# Tuning a nanobody against PhnB, one mutant at a time

The target, a PhnB protein from Microbacteriaceae: MSISLNPYLNFHGTASDALEFYHSVLGGEIRLMQYDSIPGMMGDPAEAEKIMHGQIDTPDRLTIMAADYPSSMADAPDAAASGHSVCVSGDDADRIRALWEGLSQGAQIREPFETAPWGDTFGMLADRFGVPWMFSLAPQAGADSPS

The starting nanobody: QVQLVESGGGLVQAGGSLRLSCAVSGRDDNIVAMGWFRQAPGKEREFVATIFVYQPFSLYADSVKGRFTISRDTAKNMVFLQMNSLKIEDTALYYCAVFALPSKKTYSYNSYYAYWGQGTQVTVSS

This is the structural model for those sequences.
């Protein structure tokens, strides 16, 4: 038995674009299934091509999932409208800085990803789809280490 | 590998009700949707209803909306179709289906596996 915890990002027609962008930054495997993959489920071509479910599984064991609401759920809150952020954190400086740089393309920077005097590096952005992200890089080992 | 066994079909008068069951055995961690389809004699198999693993809604063919309800029991690994206000045109062989993303190492867009049951006959008489 196991459990997992993954972001599930809901969109209103842009999930394919979002997942392909995230895949270009995160790498890994991308799998997408449209509503028209189930024959006859959606009659309207615009509804049929929306993403029923998609996900990225990265080599870092990170998983992001996303989908589009059908038009009958136009009032449902999307990932940009939520009060939640996707947080990337850890101690792999090269990887985390690369992810920040990639996700920053077309983004609105809310807090620059800069190292504080005490060694923590933190940043916040809204990506090109309006999805909020936070990045936290632990202090790096080196001359500043106590003891 | 996933296997599907439908039950609950039978003969019922128009206006009556039936509940179809689909027992899902085996494991596939990539299942994202489950559904019911039907095929009347001389016709193409058609969509009836779908329930999603990761979405809070179900979808129905227009011909069954308001009369049929799809549901699942995750603990028993079962999918159900409650069919109310049955009509003669609902007579068909009903199939359970489960849809999964391809296993790992697949980079294909809009690719999937489908698992199908053998079907259970529903006959609605006047």
């Amino acid at each position: 038995m196991s459990i997992s915890l993954n972001p599930y990002l809901n969109f209103h027609g842009t999930a394919s674009d979002a997942l392909e962008f995230y895949h270009s930054v995160l790498g890994g495997e991308i799998r997408l299934m449209q509503y028209d993959s189930i024959p006859g489920m959606m009659g309207d071509p615009a509804e049929a091509e929306k993403i029923m479910h998609g996900q990225i599984d990265t080599p870092d064991r990170l998983t992001i999932m996303a989908a589009d609401y059908p038009s009958s759920m136009a009032d449902a809150p999307d990932a940009a409208a939520s009060g939640h952020s996707v947080c990337v954190s850890g101690d792999d400086a090269d990887r985390i800085r690369a992810l920040w740089e990639g996700l920053s393309q077309g983004a609105q920077i809310r807090e620059p990803f800069e190292t504080a005097p005490w060694g923590d590096t933190f940043g916040m952005l809204a990506d090109r789809f309006g999805v909020p992200w936070m990045f936290s890089l632990a202090p790096q080992a080196g001359a500043d280490s106590p003891s | 590998q996933v296997q599907l066994v439908e039950s609950g079909g039978g003969l019922v008068q128009a206006g009556g009700s039936l509940r179809l069951s689909c027992a899902v055995s085996g494991r596939d961690d990539n299942i994202v949707a489950m559904g019911w389809f039907r095929q009347a004699p001389g016709k193409e198999r058609e969509f009836v209803a779908t329930i999603f693993v990761y979405q809070p809604f179900s979808l129905y063919a227009d011909s069954v909306k308001g009369r049929f309800t799809i549901s699942r029991d995750t603990a028993k690994n079962m999918v159900f179709l409650q069919m109310n206000s049955l009509k003669i045109e609902d007579t068909a062989l009903y199939y359970c289906a489960v849809f999964a993303l391809p296993s790992k190492k697949t980079y294909s867009y809009n690719s999937y596996y489908a698992y199908w049951g053998q079907g259970t006959q529903v006959t609605v008489s006047s």

The site spans the target's strands at Y8, E29–Q34 and M52–Q55, helical residues Y35 and S37, and loops carrying I38, M41, M42, P70 and M73. The binder's CDR3 runs alongside target E29–S37, while its CDR2 reaches toward target Y8, Y35 and P70. Numbering is sequential along each chain, rather than by an antibody scheme.

Every structure and binding outcome here is computed, and none is measured. A script picks the substitutions, all in the binder, and each mutant is built on and compared with the current lead, initially the starting nanobody.

## 1. A33V/Y112L

Binder A33, in CDR1, touches target M52. Y112, in CDR3, rests against target M33 and S37 and hydrogen-bonds to the S37 backbone.

Predicted affinity rises, and this mutant becomes the current lead. The hydrogen bond is gone, but both new side chains reach target I38 while keeping the old packing partners. Better coverage of this greasy patch is the likely gain, though either substitution could be responsible.

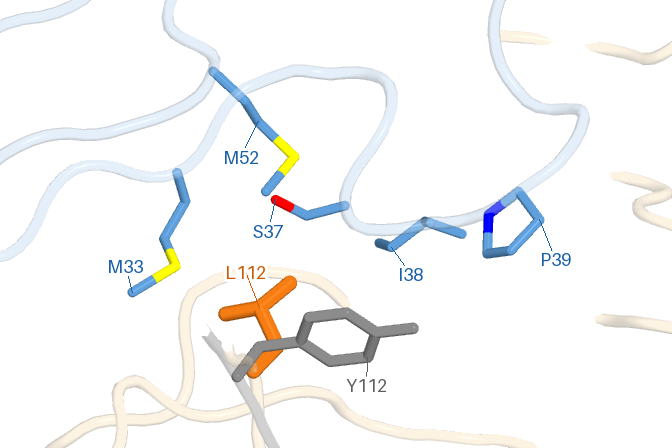
Y112L beside target M33, S37 and I38, with the old side chain gray, the new one orange and target residues blue. Each close-up shows one of several predicted models, with close polar atoms joined by dashes; only those that persist from model to model count as bonds in the text.

## 2. R27Y/V33P

Both positions are in CDR1. Binder R27 has no lasting target contact, and V33 sits against target I38 and M52.

Computed binding drops sharply. Y27 stays out of contact, and P33 even adds target M33, but binder F52 and F57 lose target Y35. Proline restricts the backbone and has no amide hydrogen, so it may unsettle the neighboring loops.

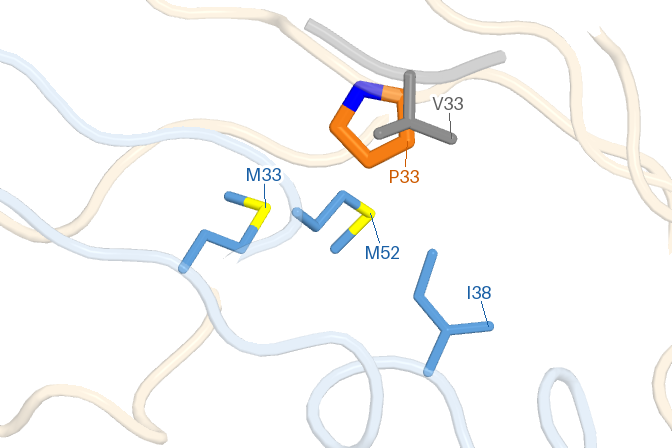
V33P with target M33, I38 and M52.

## 3. Q55W/S108G

Binder Q55, in CDR2, grazes target residues including Y8 and N10. S108, in CDR3, lies against target R31 and forms backbone hydrogen bonds with target I30 and L32.

The predicted effect is strongly negative. W55 finds target Y35, Y69 and P70, while binder F57 loses Y35 and P70. G108 gives up the backbone pairing. Crowding by tryptophan and loosening by glycine are both plausible causes.

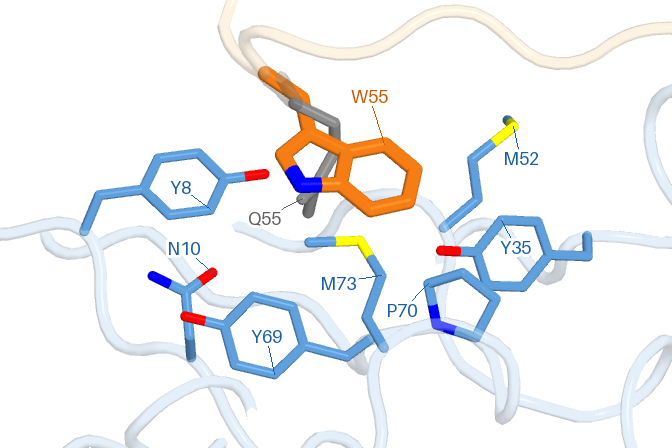
Q55W amid target Y8, N10, Y35, Y69 and P70.

## 4. Y54K/K104Y

Binder Y54, in CDR2, nestles against target Y8, H53 and M65. K104, in CDR3, only brushes target E29.

This pair is predicted to diminish binding. K54 keeps Y8 and M65 but loses H53, and Y104 finds no stable partner. A flexible, charged chain is probably a poor replacement for a ring in this largely aromatic setting.

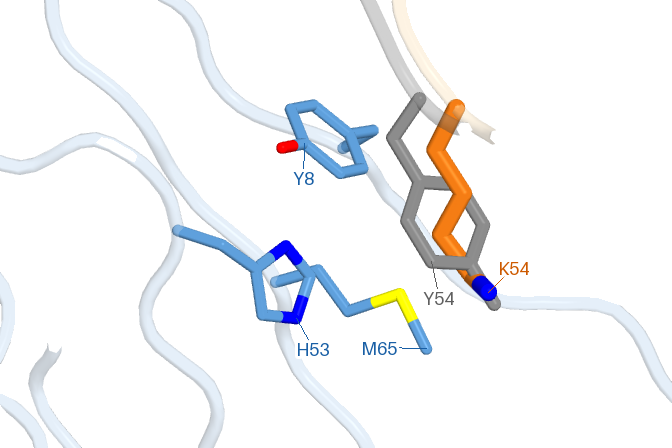
Y54K with target Y8, H53 and M65.

## 5. Y107A/Y109A/L112P

All three are in CDR3. Binder Y107 hydrogen-bonds to target E20 and touches I30, Y109 contacts target L32 and Q34, and L112 covers target M33, S37 and I38.

Computed binding is essentially unchanged, so the current lead stays. The alanines shed nearly all the tyrosines' contacts, and P112 keeps M33 and S37. The contacts do not explain this tolerance, which suggests that neither tyrosine is essential.

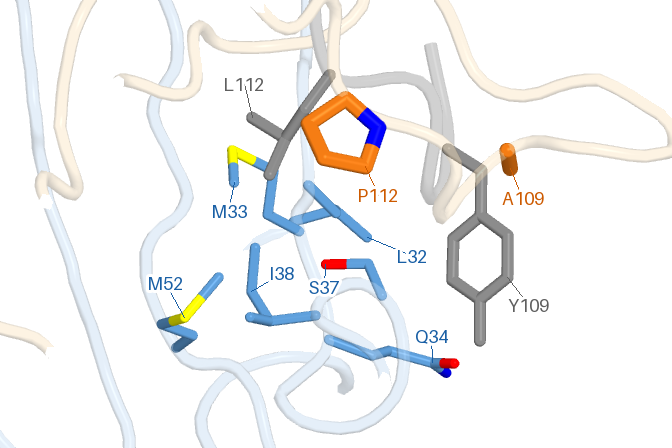
L112P and Y109A near target L32, M33, Q34, S37 and I38.

## 6. K105G/Y109R

Binder K105, in CDR3, skims target E29. Y109 leans on target L32 and Q34, hydrogen-bonding to the latter.

Predicted affinity holds steady, and neither substitution is kept. G105 remains marginal, while R109 adds a salt bridge to target E20 and a hydrogen bond to S16. Such polar contacts may only repay the cost of displacing water.

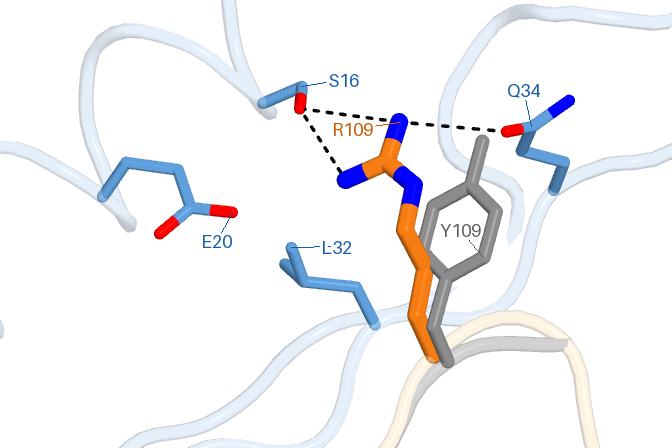
Y109R with target S16, E20, L32 and Q34.

## 7. F57Y/Y109R/S111A

Binder F57, in CDR2, contacts target Y35, P70 and M73. Y109 meets target L32 and Q34, and S111 lightly touches target M33.

The mutant performs about like the current lead in silico and is set aside. Y57 keeps P70 and M73 and hydrogen-bonds to Y35, R109 again pairs with target E20, and A111 remains peripheral. Binder N110 loses hydrogen bonds to target Q34 and D36, so gains and losses may cancel.

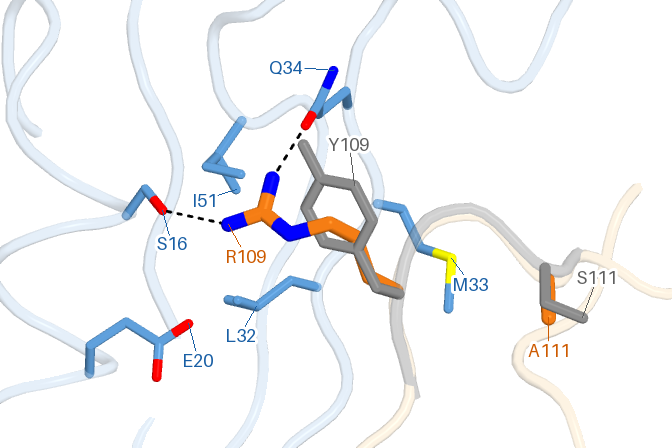
Y109R and S111A near target S16, E20, L32, M33 and Q34.

## 8. R27N/F57Q/S108D

Binder R27 has no regular partner, F57 spans target Y35, P70 and M73, and S108 pairs with the backbone of target I30 and L32.

Predicted affinity falls steeply. N27 stays out of contact, Q57 hydrogen-bonds to Y35 but loses M73, and D108 disengages entirely. As in mutant 3, a large drop accompanies lost backbone pairing, though the missing ring at 57 may contribute.

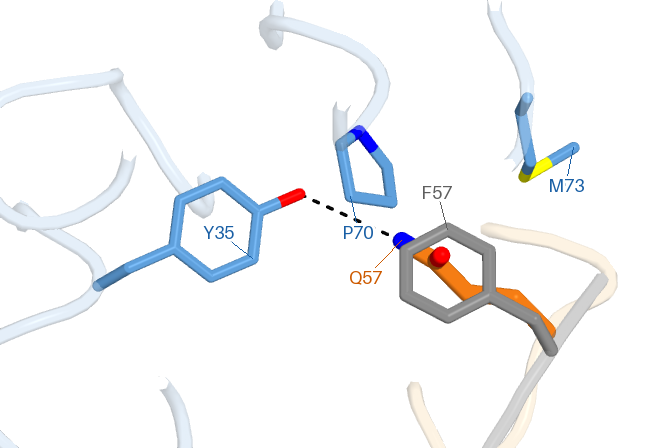
F57Q with target Y35, P70 and M73.

## 9. F57R/S108V

Again, binder F57 starts against target Y35, P70 and M73, and S108 alongside target I30–L32.

The mutant underperforms in silico. V108 preserves the backbone pairing, whereas R57 hydrogen-bonds to Y35 and keeps M73 but loses P70. Suspicion falls on the arginine, since aromatic rings sit well against proline.

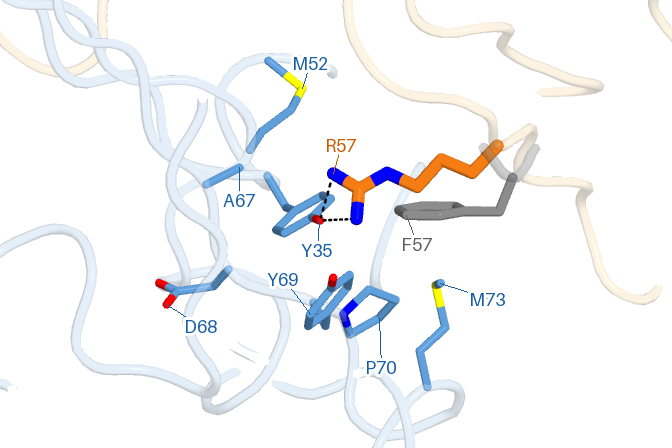
F57R among target Y35, Y69, P70 and M73.

## 10. Y54D/F57L/K104Q

Binder Y54 touches target Y8, H53 and M65, F57 touches target Y35, P70 and M73, and K104 grazes target E29.

Computed binding goes down. D54 retains only Y8 and L57 only P70, while Q104 stays marginal. Removing both rings probably leaves too little of this surface covered.

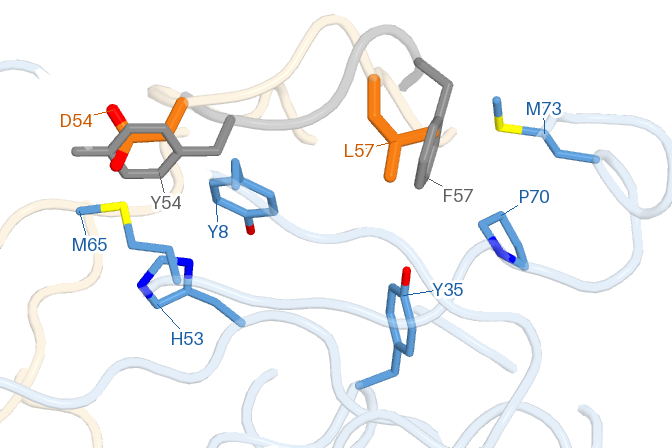
F57L and Y54D with target Y8, Y35, H53, M65, P70 and M73.

## 11. Y54V/L112Y

Binder Y54 lies against target Y8, H53 and M65, and L112 against target M33, S37 and I38.

The predicted effect is heavily negative. V54 reaches only Y8, and the restored Y112 regains its hydrogen bond to the S37 backbone but lacks the I38 contact. Both changes thin the packing, and valine's short reach suggests that position 54 needs size as well as hydrophobicity.

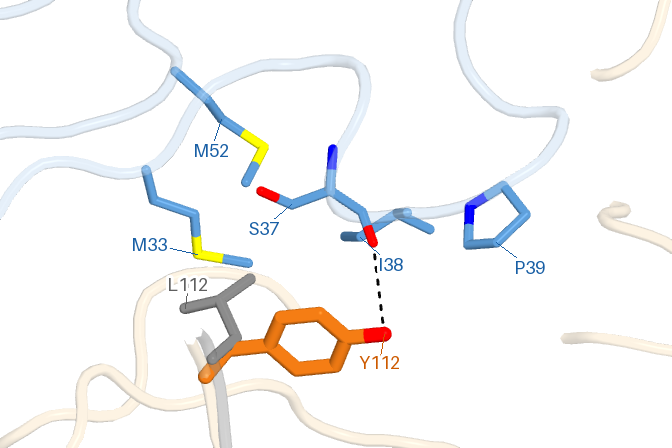
L112Y with target M33, S37 and I38.

## 12. T50D/L59W

In CDR2, binder T50 touches target M41, and L59 fits against target Y35, M41 and M42.

Predicted affinity falls. D50 makes only glancing contact, W59 trades M42 for P70, and framework F37 on the binder loses target I38. A carboxylate beside methionine is likely unfavorable, and tryptophan may be too bulky.

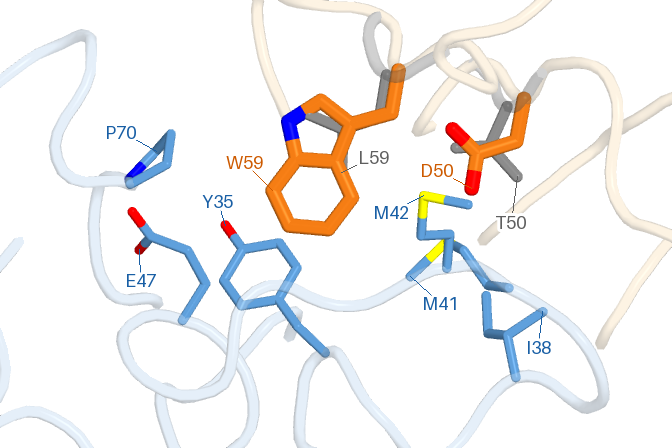
L59W and T50D near target Y35, I38, M41, M42 and P70.

## 13. K105G/S108V

Binder K105 makes faint contact with target E29. S108 pairs with the backbone of target I30 and L32 and touches R31.

Together they are predicted to boost binding, giving a new current lead. V108 keeps serine's contacts and adds target M33, while the G105 backbone hydrogen-bonds to target R31. Valine favors strand geometry, and glycine may let the loop settle closer. Each appeared earlier in a mutant with no gain, so the benefit may depend on the combination.

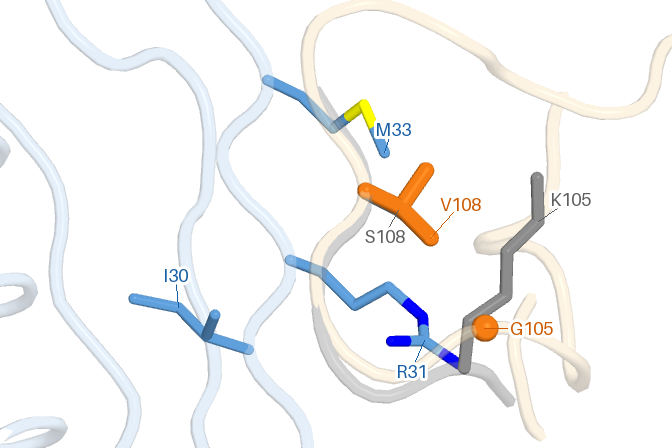
S108V and K105G along target I30, R31 and M33.

## 14. V32I/P56D/K104T

Binder V32, in CDR1, touches target H53. P56, in CDR2, skims target M73, and K104 now brushes target R31.

Computed binding goes up, and all three substitutions join the current lead. I32 and D56 keep the same partners, while the T104 backbone hydrogen-bonds to R31. That bond, or removing a positive charge near arginine, could explain the gain, but no mutant isolates it.

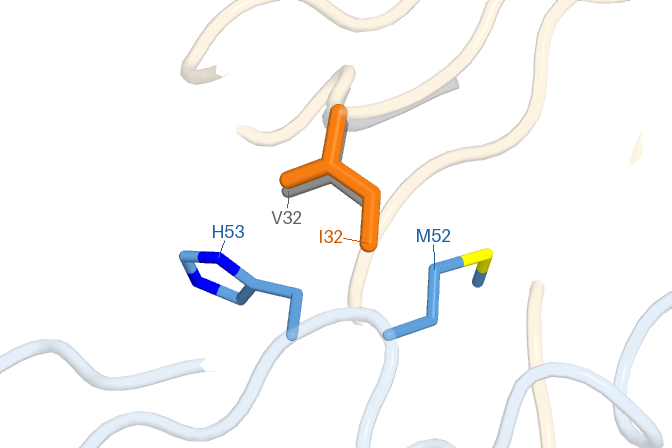
V32I beside target M52 and H53.

## 15. V33N/V108T

Binder V33 contacts target I38 and M52. V108 pairs with target I30 and L32 and rests against R31 and M33.

This mutant underperforms in silico. T108 keeps valine's contacts, but N33 only skirts its neighbors, and binder T104 and G105 lose their bonds to R31. A polar amide probably suits the I38/M52 patch poorly, though threonine may share the blame.

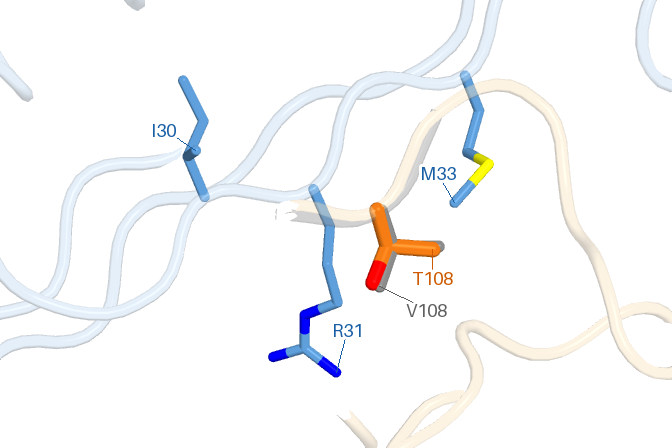
V108T with target I30, R31 and M33.

## 16. P102L/S103R/L112I

In CDR3, the backbone of binder P102 hydrogen-bonds to target R31, which S103 grazes. L112 covers target M33, S37 and I38.

Predicted affinity plunges. L102 keeps its bond, but R103 brings positive charge close to R31, and I112 makes only light contact. Binder L101 and T104 also lose their hold on R31. Repulsion, a looser loop and poorer packing may all contribute.

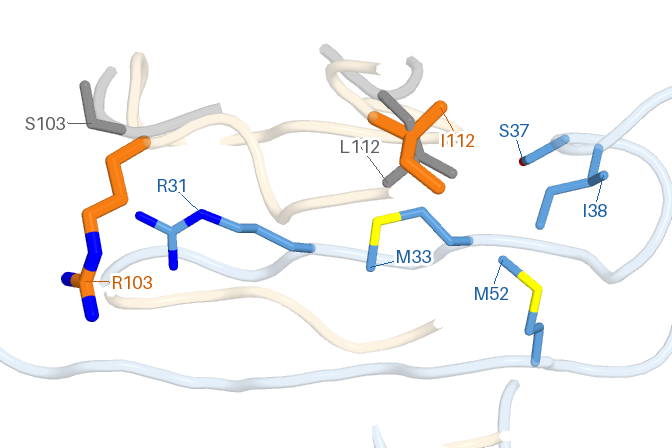
L112I and S103R with target R31, M33, S37, I38 and M52.

## 17. F57L/F99L

Binder F57 now rests against target P70 and M73, and F99, in CDR3, against target I38.

The predicted effect is negative. L57 exchanges M73 for Y35. L99 keeps I38, but binder L112 loses it, and binder Q55 loses a hydrogen bond to target N10. The smaller leucines probably fill these spaces less well than the rings.

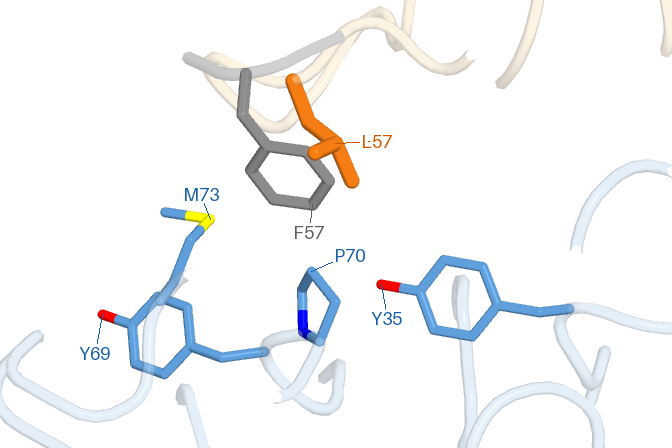
F57L with target Y35, Y69, P70 and M73.

## What this target wants

The best design is mutant 14, which carries V32I/A33V/P56D/K104T/K105G/S108V/Y112L. Its predicted binding is far better than the starting nanobody's, and its interface is modelled with confidence.

Its sequence: QVQLVESGGGLVQAGGSLRLSCAVSGRDDNIIVMGWFRQAPGKEREFVATIFVYQDFSLYADSVKGRFTISRDTAKNMVFLQMNSLKIEDTALYYCAVFALPSTGTYVYNSLYAYWGQGTQVTVSS

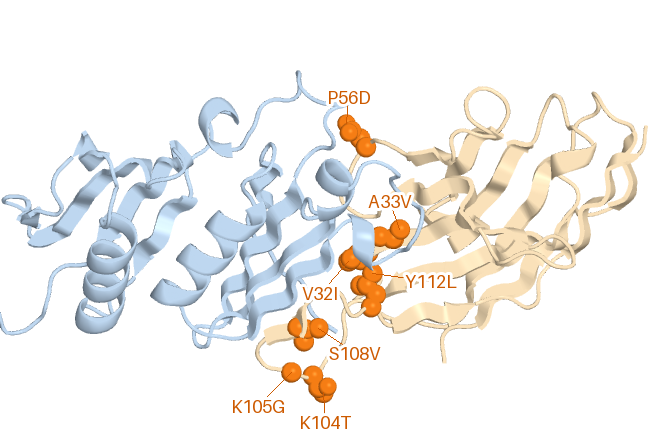
The final complex, with the target pale blue, the binder pale orange and side chains that differ from the start as orange spheres.

The predictions favor a CDR3 that pairs with the target's strand at I30–L32, through the backbones of binder T106, V108 and N110. Valine suits position 108, where it also reaches target M33. Target R31 is held by the backbones of binder P102, T104 and G105, and the favored side chains there are small and uncharged.

They also favor nonpolar cover for the target's methionine-rich surface: binder V33, F99 and L112 around target I38, with F47, an uncharged T50 and L59 around target M41. In CDR2, they prefer tyrosine at 54, against target Y8, H53 and M65, and phenylalanine or tyrosine at 57, against target P70 and M73. Binder positions 107 and 109 look more forgiving, and a salt bridge to target E20 brings no evident gain.

Because substitutions came in groups, the cautions are inferences. The predictions argue against glycine or aspartate at binder position 108, proline or asparagine at 33, removing the rings at 54 and 57, tryptophan at 55 or 59, acid beside target M41, and positive charge beside target R31.